# Interface variants of an antibody Fv against a DUF7041 protein

## The starting interface

The starting design was an antibody Fv modelled against a largely helical surface of a DUF7041 domain-containing protein from Araneoidea. All structures and effects on binding were computed, not measured.

Target sequence: MSEVGAVQIPVYNRSDPALWFIMCESTFKLAAPKPITESVTKFNYVVSHLPPEVASLVRDILMNPDATDPQNLCI

Starting design: VH: EVQLVQSGAEVKKPGESLKISCKGSGYDEWNALIGWVRQMPGKGLEWMGIIIPVFGPTRYSPSFQGQVTISADKSITTAYLQWSSLKASDTAMYYCARFMLLAGFDYWGQGTLVTVSS VL: DIVMTQTPLSSPVTLGQPASISCRSSQSLLRSDGINALSWLQQRPGQPPRLLIYDASTRFSGVPDRFSGSGAGTDFTLKISRVEAEDVGVYYCMQDLQFPFTFGGGTKVEIK

Predicted complex (target, then binder):
């Protein structure tokens, strides 16, 4: 069993990305058994529903940190 | 009302340090990235790098890797661009912009003019 | 790096007439989902850039419908159907398919 409830991320709407993110936020607030509130968790759910090339941009930032910047820790 | 407000113009000498800021408001910061763009006088736009403020990691353009530091303080929704030792060739307009993963650089700051001269 | 080439460098246009700006990329900008990762930005004199078009053809919120984008792969066009005085400025294309993000050299639109 997952500690965080399963969520159904809305189908992406290319013509209104701002609305899509608003719908994602609403989905997180209504998640069962409890709302998803952590920014990292929200971001990870969204990235898993992005086109591969867009997700790859995120992965490139996260997986390839600057060795001298302590904020660039890989997840 | 999405807004990005940058710190004011700077006049500096070569060798001095500088940190300029970009404060965001009117949006949820968890789903936004912040990029920095240079425009040298009379020239076009150059992408310098991008940060994910929620996590903190950055990605630099190869042309700017090691030349600047991009950082963020998510508690005040602010990104920074920083030089440890300015050069005259750093004279330029610097823009921050919000990058939305599915729409690109949708909102831009007003710019910070940095002038570096003896 | 993906090189972005814009033509013309300058486009003097009579008020009320159309303008057309070309952008060519050194590699295809087409994603696996069928979307081209290309944006058009407008920079009016003395102002920051402003997003006009993303995904090659989708107008950003608040952008007048006289602006339209078209093209695919490596060849893209921004059109202004009827140029107004407020449209004076420099127009840039940009790719966000892969790092480093790259811009075209810009096209200056001016009233003749």
């Amino acid at each position: 069993m997952s500690e965080v409830g399963a969520v159904q991320i809305p189908v992406y709407n290319r013509s209104d990305p701002a609305l899509w993110f608003i719908m994602c936020e609403s989905t997180f607030k209504l998640a069962a058994p409890k709302p998803i509130t952590e920014s990292v968790t929200k971001f990870n759910y969204v990235v898993s529903h992005l086109p591969p090339e867009v997700a790859s941009l995120v992965r490139d930032i996260l997986m390839n940190p600057d060795a001298t910047d302590p904020q660039n820790l890989c997840i | 009302e999405v807004q990005l407000v940058q710190s004011g113009a700077e006049v500096k000498k070569p060798g001095e340090s500088l940190k300029i800021s970009c404060k965001g408001s009117g949006y949820d910061e968890w789903n936004a990235l912040i990029g920095w763009v240079r425009q040298m006088p009379g020239k076009g736009l150059e992408w310098m790098g991008i940060i994910i403020p929620v996590f903190g990691p950055t990605r630099y353009s190869p042309s700017f890797q090691g030349q600047v530091t991009i950082s963020a303080d998510k508690s005040i929704t602010t990104a920074y661009l920083q030089w440890s030792s300015l050069k005259a060739s750093d004279t330029a307009m610097y823009y921050c912009a919000r990058f939305m993963l599915l729409a690109g650089f949708d909102y831009w700051g007003q710019g910070t003019l940095v002038t570096v001269s003896s | 790096d993906i090189v972005m080439t814009q033509t013309p460098l300058s486009s003097p246009v009579t008020l009320g007439q159309p303008a057309s700006i070309s952008c060519r990329s050194s590699q295809s900008l087409l994603r696996s989902d069928g979307i081209n990762a290309l944006s058009w930005l407008q920079q009016r004199p003395g102002q920051p850039p402003r997003l006009l078009i993303y995904d090659a053809s989708t107008r950003f919120s608040g952008v007048p419908d006289r602006f339209s984008g078209s093209g695919a792969g490596t060849d893209f066009t921004l059109k202004i159907s009827r140029v107004e005085a407020e449209d004076v400025g420099v127009y840039y294309c940009m790719q966000d398919l892969q790092f480093p993000f790259t811009f075209g050299g810009g096209t200056k639109v001016e009233i003749k």

Binder residues carry the prefix H: (heavy chain) or L: (light chain), and target residues have none. Numbering is sequential along each chain and follows no antibody scheme.

H:Trp30 lay against Phe28, Phe43 and their neighbours and hydrogen-bonded to Glu25. CDR-H2 covered Val40, Phe43, Ile61 and Leu62, while H:Leu101 and H:Leu102 of CDR-H3 met the hydrophobic surface around Leu50 and Val54. CDR-L1 faced Arg14 and Glu53, and CDR-L3 rested on Leu57. Each mutant was made from, and compared with, the best design so far, called the working design.

## CDR-L1 at Glu53 and CDR-H2 at Leu62

The first mutant changed L:serine 32 to aspartate. The serine had hydrogen-bonded to Glu53 through both backbone and side chain. This mutant was predicted to be less able to bind and was set aside. The aspartate could not be placed reliably, so repulsion from Glu53 was only a plausible explanation.

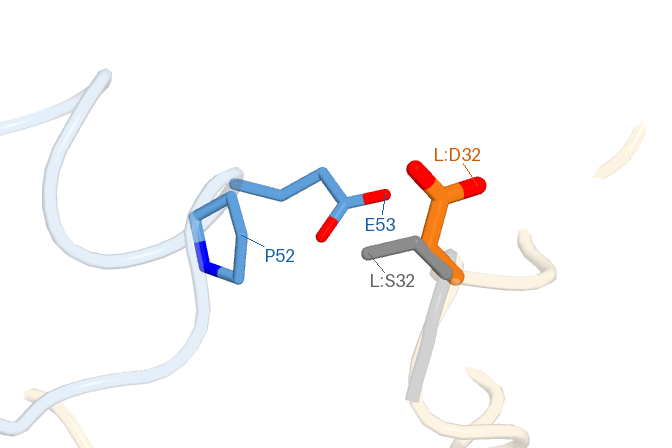
L:serine 32 to aspartate beside Pro52 and Glu53, with the old side chain gray, the new one orange and target residues blue. Dashes in these pictures mark polar contacts in a single prediction; only those that persist from model to model count as bonds in the text.

H:glycine 56 to tyrosine was paired with H:proline 57 to leucine. The glycine had no consistent partner, and the proline touched Ile61 and Leu62. The computed verdict was essentially no change, and neither was kept. H:Tyr56 reached Asn72 and H:Tyr60 bonded to Asp66, but H:Leu57 and H:Ile50 lacked contact with Ile61. Gains and losses may have cancelled.

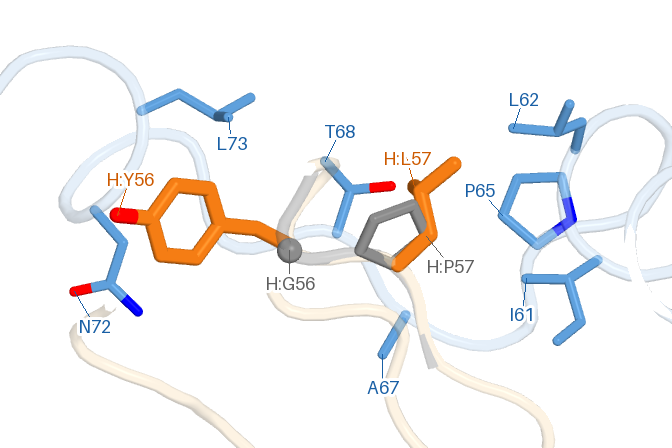
H:glycine 56 to tyrosine and H:proline 57 to leucine, near Ile61, Leu62 and Asn72.

H:phenylalanine 55 to lysine was combined with H:proline 57 to alanine. The phenylalanine lay against Val40, Phe43 and Leu62, and the proline against Ile61 and Leu62. The mutant was expected to bind more strongly and became the working design. Those contacts persisted, H:Lys55 added a hydrogen bond to Asn44, and H:Val54 reached Phe43. Lysine's aliphatic stem and polar tip may suit this patch, although neither change was tested alone.

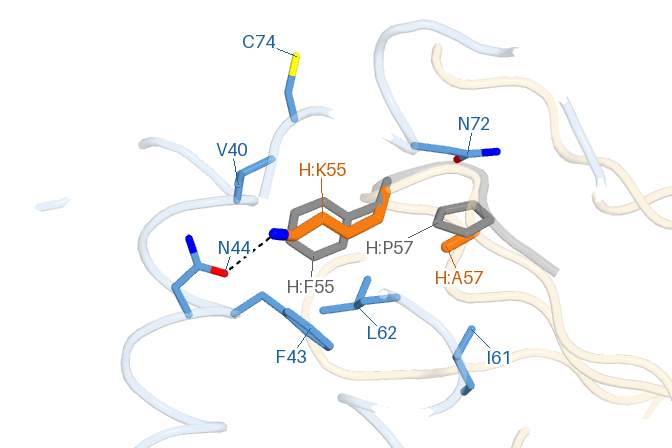
H:phenylalanine 55 to lysine and H:proline 57 to alanine, near Val40, Phe43, Asn44, Ile61 and Leu62.

## CDR-H3 at Pro17 and the Leu57–Leu62 surface

The change of H:alanine 103 to isoleucine replaced a residue that only grazed Pro17. Predicted affinity went up, and the change was carried forward. H:Ile103 sat against Pro17, probably filling space that alanine left open. The gain came despite loss of the salt bridge between H:Arg59 and Asp60.

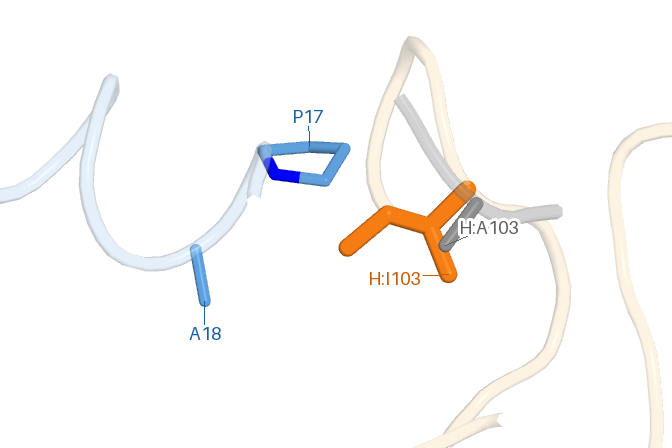
H:alanine 103 to isoleucine, with Pro17 and Ala18.

Next came L:phenylalanine 99 to leucine, where the ring had touched Leu57, Asp60 and Ile61. Grafting this onto the working design improved its modelled grip, and it was retained. The leucine met only Leu57 and Asp60, while H:Arg59 gained a hydrogen bond to the Asp60 backbone. The smaller side chain may have made room for that bond.

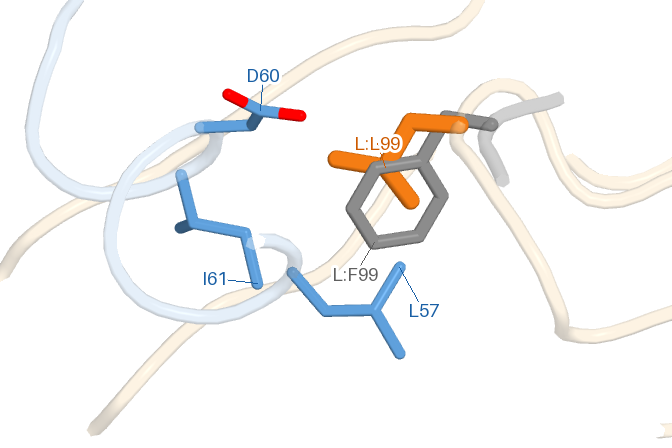
L:phenylalanine 99 to leucine, with Leu57, Asp60 and Ile61.

H:alanine 57 to leucine enlarged a residue resting on Ile61 and Leu62. So altered, the binder was predicted to bind less readily, and alanine stayed. As in the earlier pairing, leucine touched Leu62 but not Ile61, suggesting that it was too bulky to settle against both.

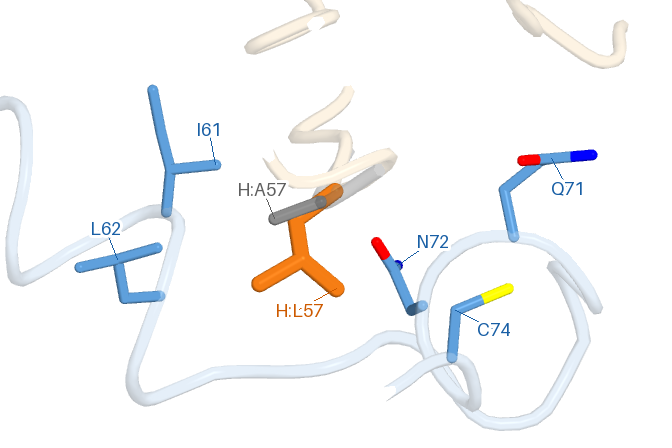
H:alanine 57 to leucine, near Ile61, Leu62 and Asn72.

## Contacts around Arg14, Phe21 and Phe43

L:isoleucine 35 to valine shortened a side chain lying against Arg14. The mutant was predicted to be about as able to bind and was not adopted. Valine still reached Arg14, so the extra carbon appeared dispensable.

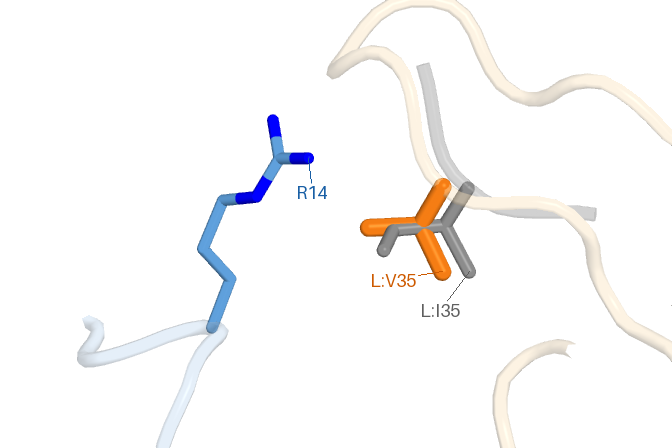
L:isoleucine 35 to valine, with Arg14.

H:aspartate 28 to glutamate accompanied H:valine 54 to isoleucine. The aspartate sat near the similarly charged Glu25, and the valine touched Ser39, Val40 and Phe43. With both introduced, the computed verdict was little change, and neither was kept. The new residues had the same neighbours, so these conservative changes probably neither relieved the repulsion nor added useful packing.

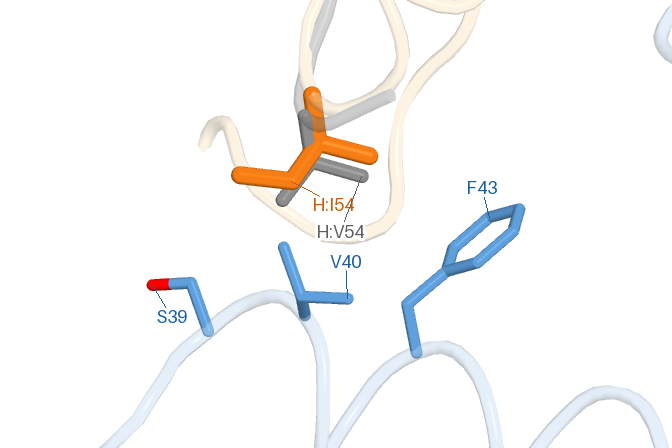
H:valine 54 to isoleucine, with Ser39, Val40 and Phe43.

H:asparagine 31 to aspartate was tested with L:leucine 99 to phenylalanine. The asparagine brushed Phe21 and Phe43, and the leucine contacted Leu57 and Asp60. This mutant was expected to bind more weakly and was dropped. H:Asp31 lay against Phe21 and L:Phe99 regained Ile61, but H:Arg59 lost its bond to the Asp60 backbone. Reversing the earlier leucine change could account for the decline, leaving the aspartate's own effect unresolved.

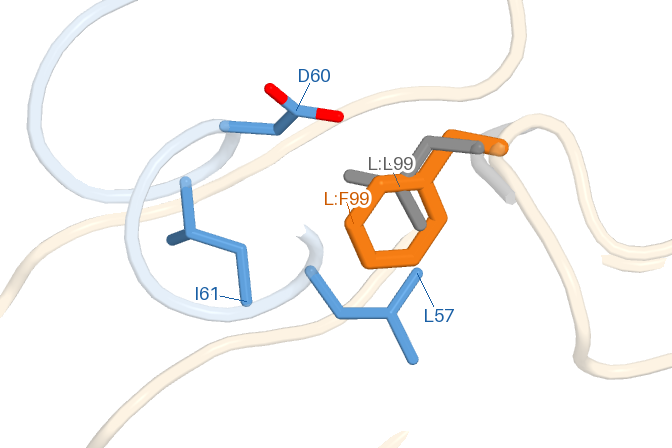
L:leucine 99 to phenylalanine, with Leu57, Asp60 and Ile61.

## Charged binder residues near Pro51, Glu53 and Asp60

L:aspartate 33 to isoleucine replaced a residue that touched Pro51 and made a backbone hydrogen bond to Arg14. Predicted affinity went down, and aspartate was retained. Both contacts survived and others formed, but H:Leu101 lost Leu50, and H:Leu102 lost Trp20 and Phe21. Disturbed CDR-H3 packing, or removal of a negative charge near Arg14, may have been responsible.

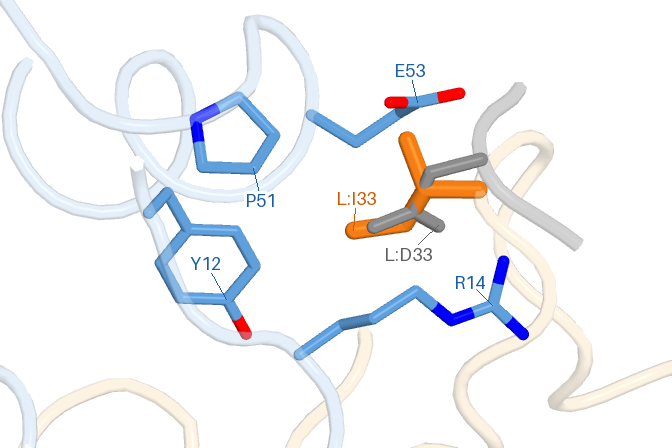
L:aspartate 33 to isoleucine, with Tyr12, Arg14, Pro51 and Glu53.

Another mutant changed H:arginine 59 to phenylalanine. The arginine bonded to the Asp60 backbone and touched Ile61 and Pro65. The modelled grip was about unchanged, and arginine stayed. The ring met Ile61 and Asn64 without the hydrogen bond; elsewhere H:Asn31 settled against Phe21 and L:Leu99 left Leu57. Either the bond contributed little or the new packing compensated.

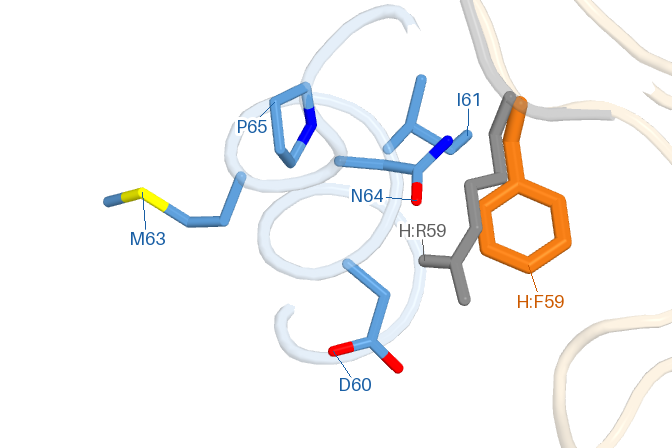
H:arginine 59 to phenylalanine, near Asp60, Ile61, Asn64 and Pro65.

L:arginine 31 to threonine was combined with L:isoleucine 35 to valine. The arginine touched Glu53 and Val54, and the isoleucine touched Arg14. The binder was now predicted to bind more readily, and both changes entered the working design. L:Thr31 kept Glu53 and L:Val35 kept Arg14. Among other shifts, H:Leu102 exchanged Phe21 and Val54 for Arg14, and H:Gln65 bonded to Asp66. Because valine alone had made little difference, threonine was the likelier cause. It may have helped by removing a bulky cation that, in the starting design, lay close to Arg14.

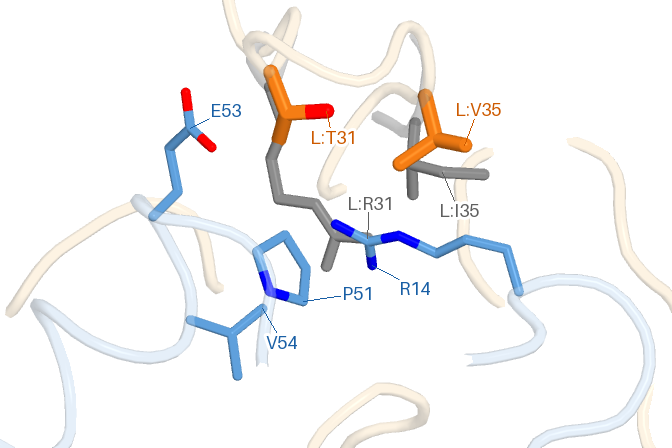
L:arginine 31 to threonine and L:isoleucine 35 to valine, with Arg14, Pro51, Glu53 and Val54.

## Packing at Phe21, Ile61 and Pro17

H:asparagine 31 to methionine altered a residue lying against Phe21. The mutant was expected to be about equally able to bind and was not kept. Methionine also touched Phe21, while the bond from H:Gln65 to Asp66 disappeared. Greater hydrophobicity seemed to offer no net benefit here.

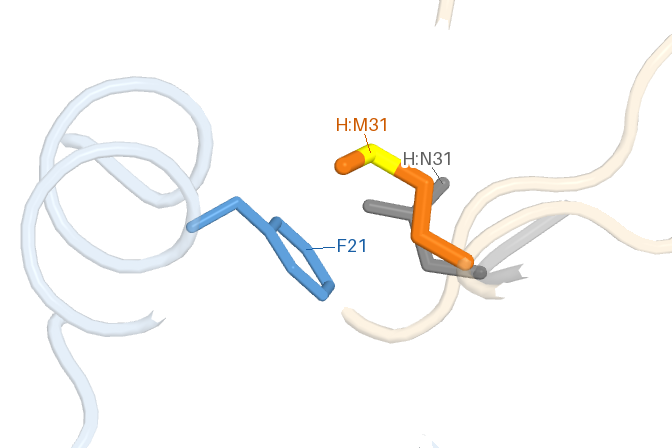
H:asparagine 31 to methionine, with Phe21.

H:alanine 57 to valine added a branch to the residue contacting Ile61 and Leu62. The computed verdict was no appreciable change, and alanine remained. Valine preserved both contacts, and L:Leu99 regained Asp60. Unlike leucine, valine was apparently compact enough to fit.

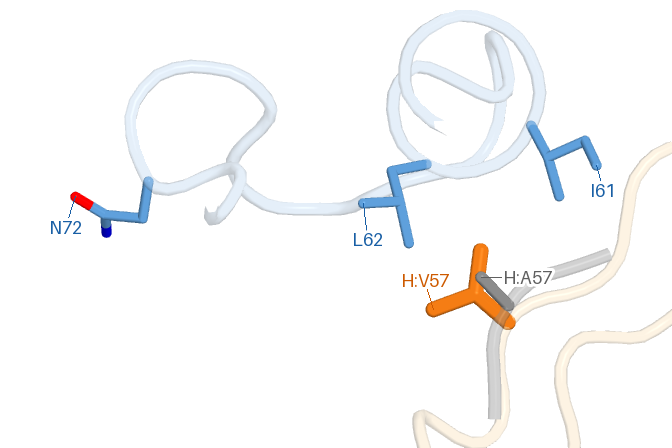
H:alanine 57 to valine, with Ile61, Leu62 and Asn72.

H:glycine 56 to glutamate was paired with the framework change L:tyrosine 54 to tryptophan. The glycine lacked a stable contact, and the tyrosine rested on Pro17. Binding was predicted to be on par with the working design, and neither change was adopted. Glutamate likewise found no lasting partner, while tryptophan touched Arg14 as well as Pro17. The added contact may have been too peripheral to matter.

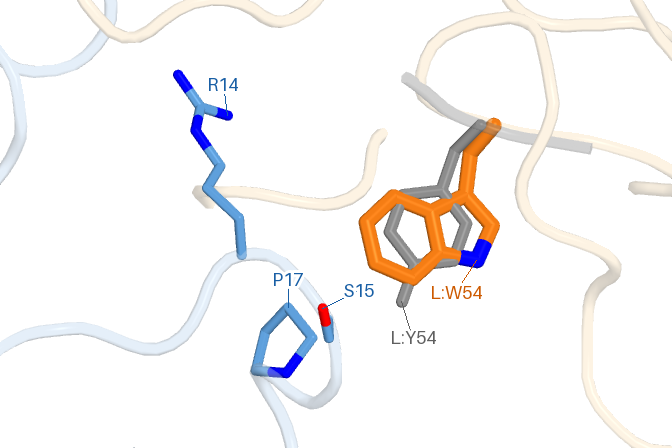
L:tyrosine 54 to tryptophan, with Arg14, Ser15 and Pro17.

## The whole interface

The highest-ranked design carried H:Lys55, H:Ala57, H:Ile103, L:Thr31, L:Val35 and L:Leu99. Its predicted binding was far better than that of the starting design, and its interface was modelled with confidence.

Final design: VH: EVQLVQSGAEVKKPGESLKISCKGSGYDEWNALIGWVRQMPGKGLEWMGIIIPVKGATRYSPSFQGQVTISADKSITTAYLQWSSLKASDTAMYYCARFMLLIGFDYWGQGTLVTVSS VL: DIVMTQTPLSSPVTLGQPASISCRSSQSLLTSDGVNALSWLQQRPGQPPRLLIYDASTRFSGVPDRFSGSGAGTDFTLKISRVEAEDVGVYYCMQDLQLPFTFGGGTKVEIK

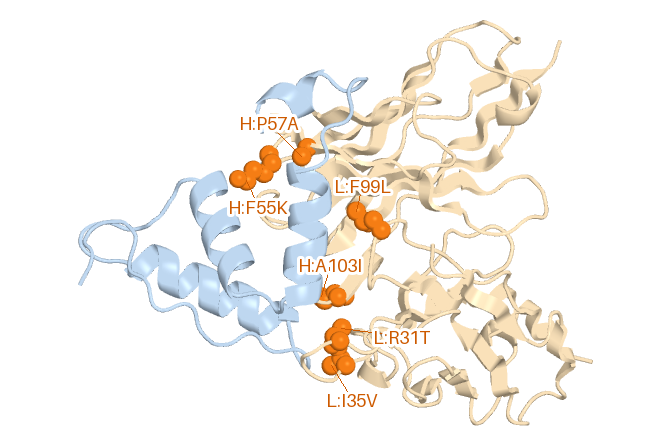
The final complex, with the target pale blue, the binder pale orange and side chains that differ from the start as orange spheres.

The predictions favored a hydrophobic core with well-matched polar residues around it. H:Trp30, H:Ile52, H:Leu101 and H:Leu102 supplied much of the packing, although they were never varied and their importance was inferred from contacts. Preferred size depended on position: isoleucine over alanine at H:103 against Pro17, leucine over phenylalanine at L:99 against Leu57, and compact alanine or valine at H:57 against Ile61 and Leu62. Lysine at H:55, able both to pack and to bond to Asn44, was favored in combination with H:Ala57.

Near Arg14 and Glu53, the predictions favored small, neutral, polar residues at L:31 and L:32, and aspartate over isoleucine at L:33. They argued against an acid at L:32, leucine at H:57 and probably arginine at L:31. Mutants with larger side chains at H:28, H:31, H:54, H:56 or L:54 brought no predicted gain, even when they touched more of the target.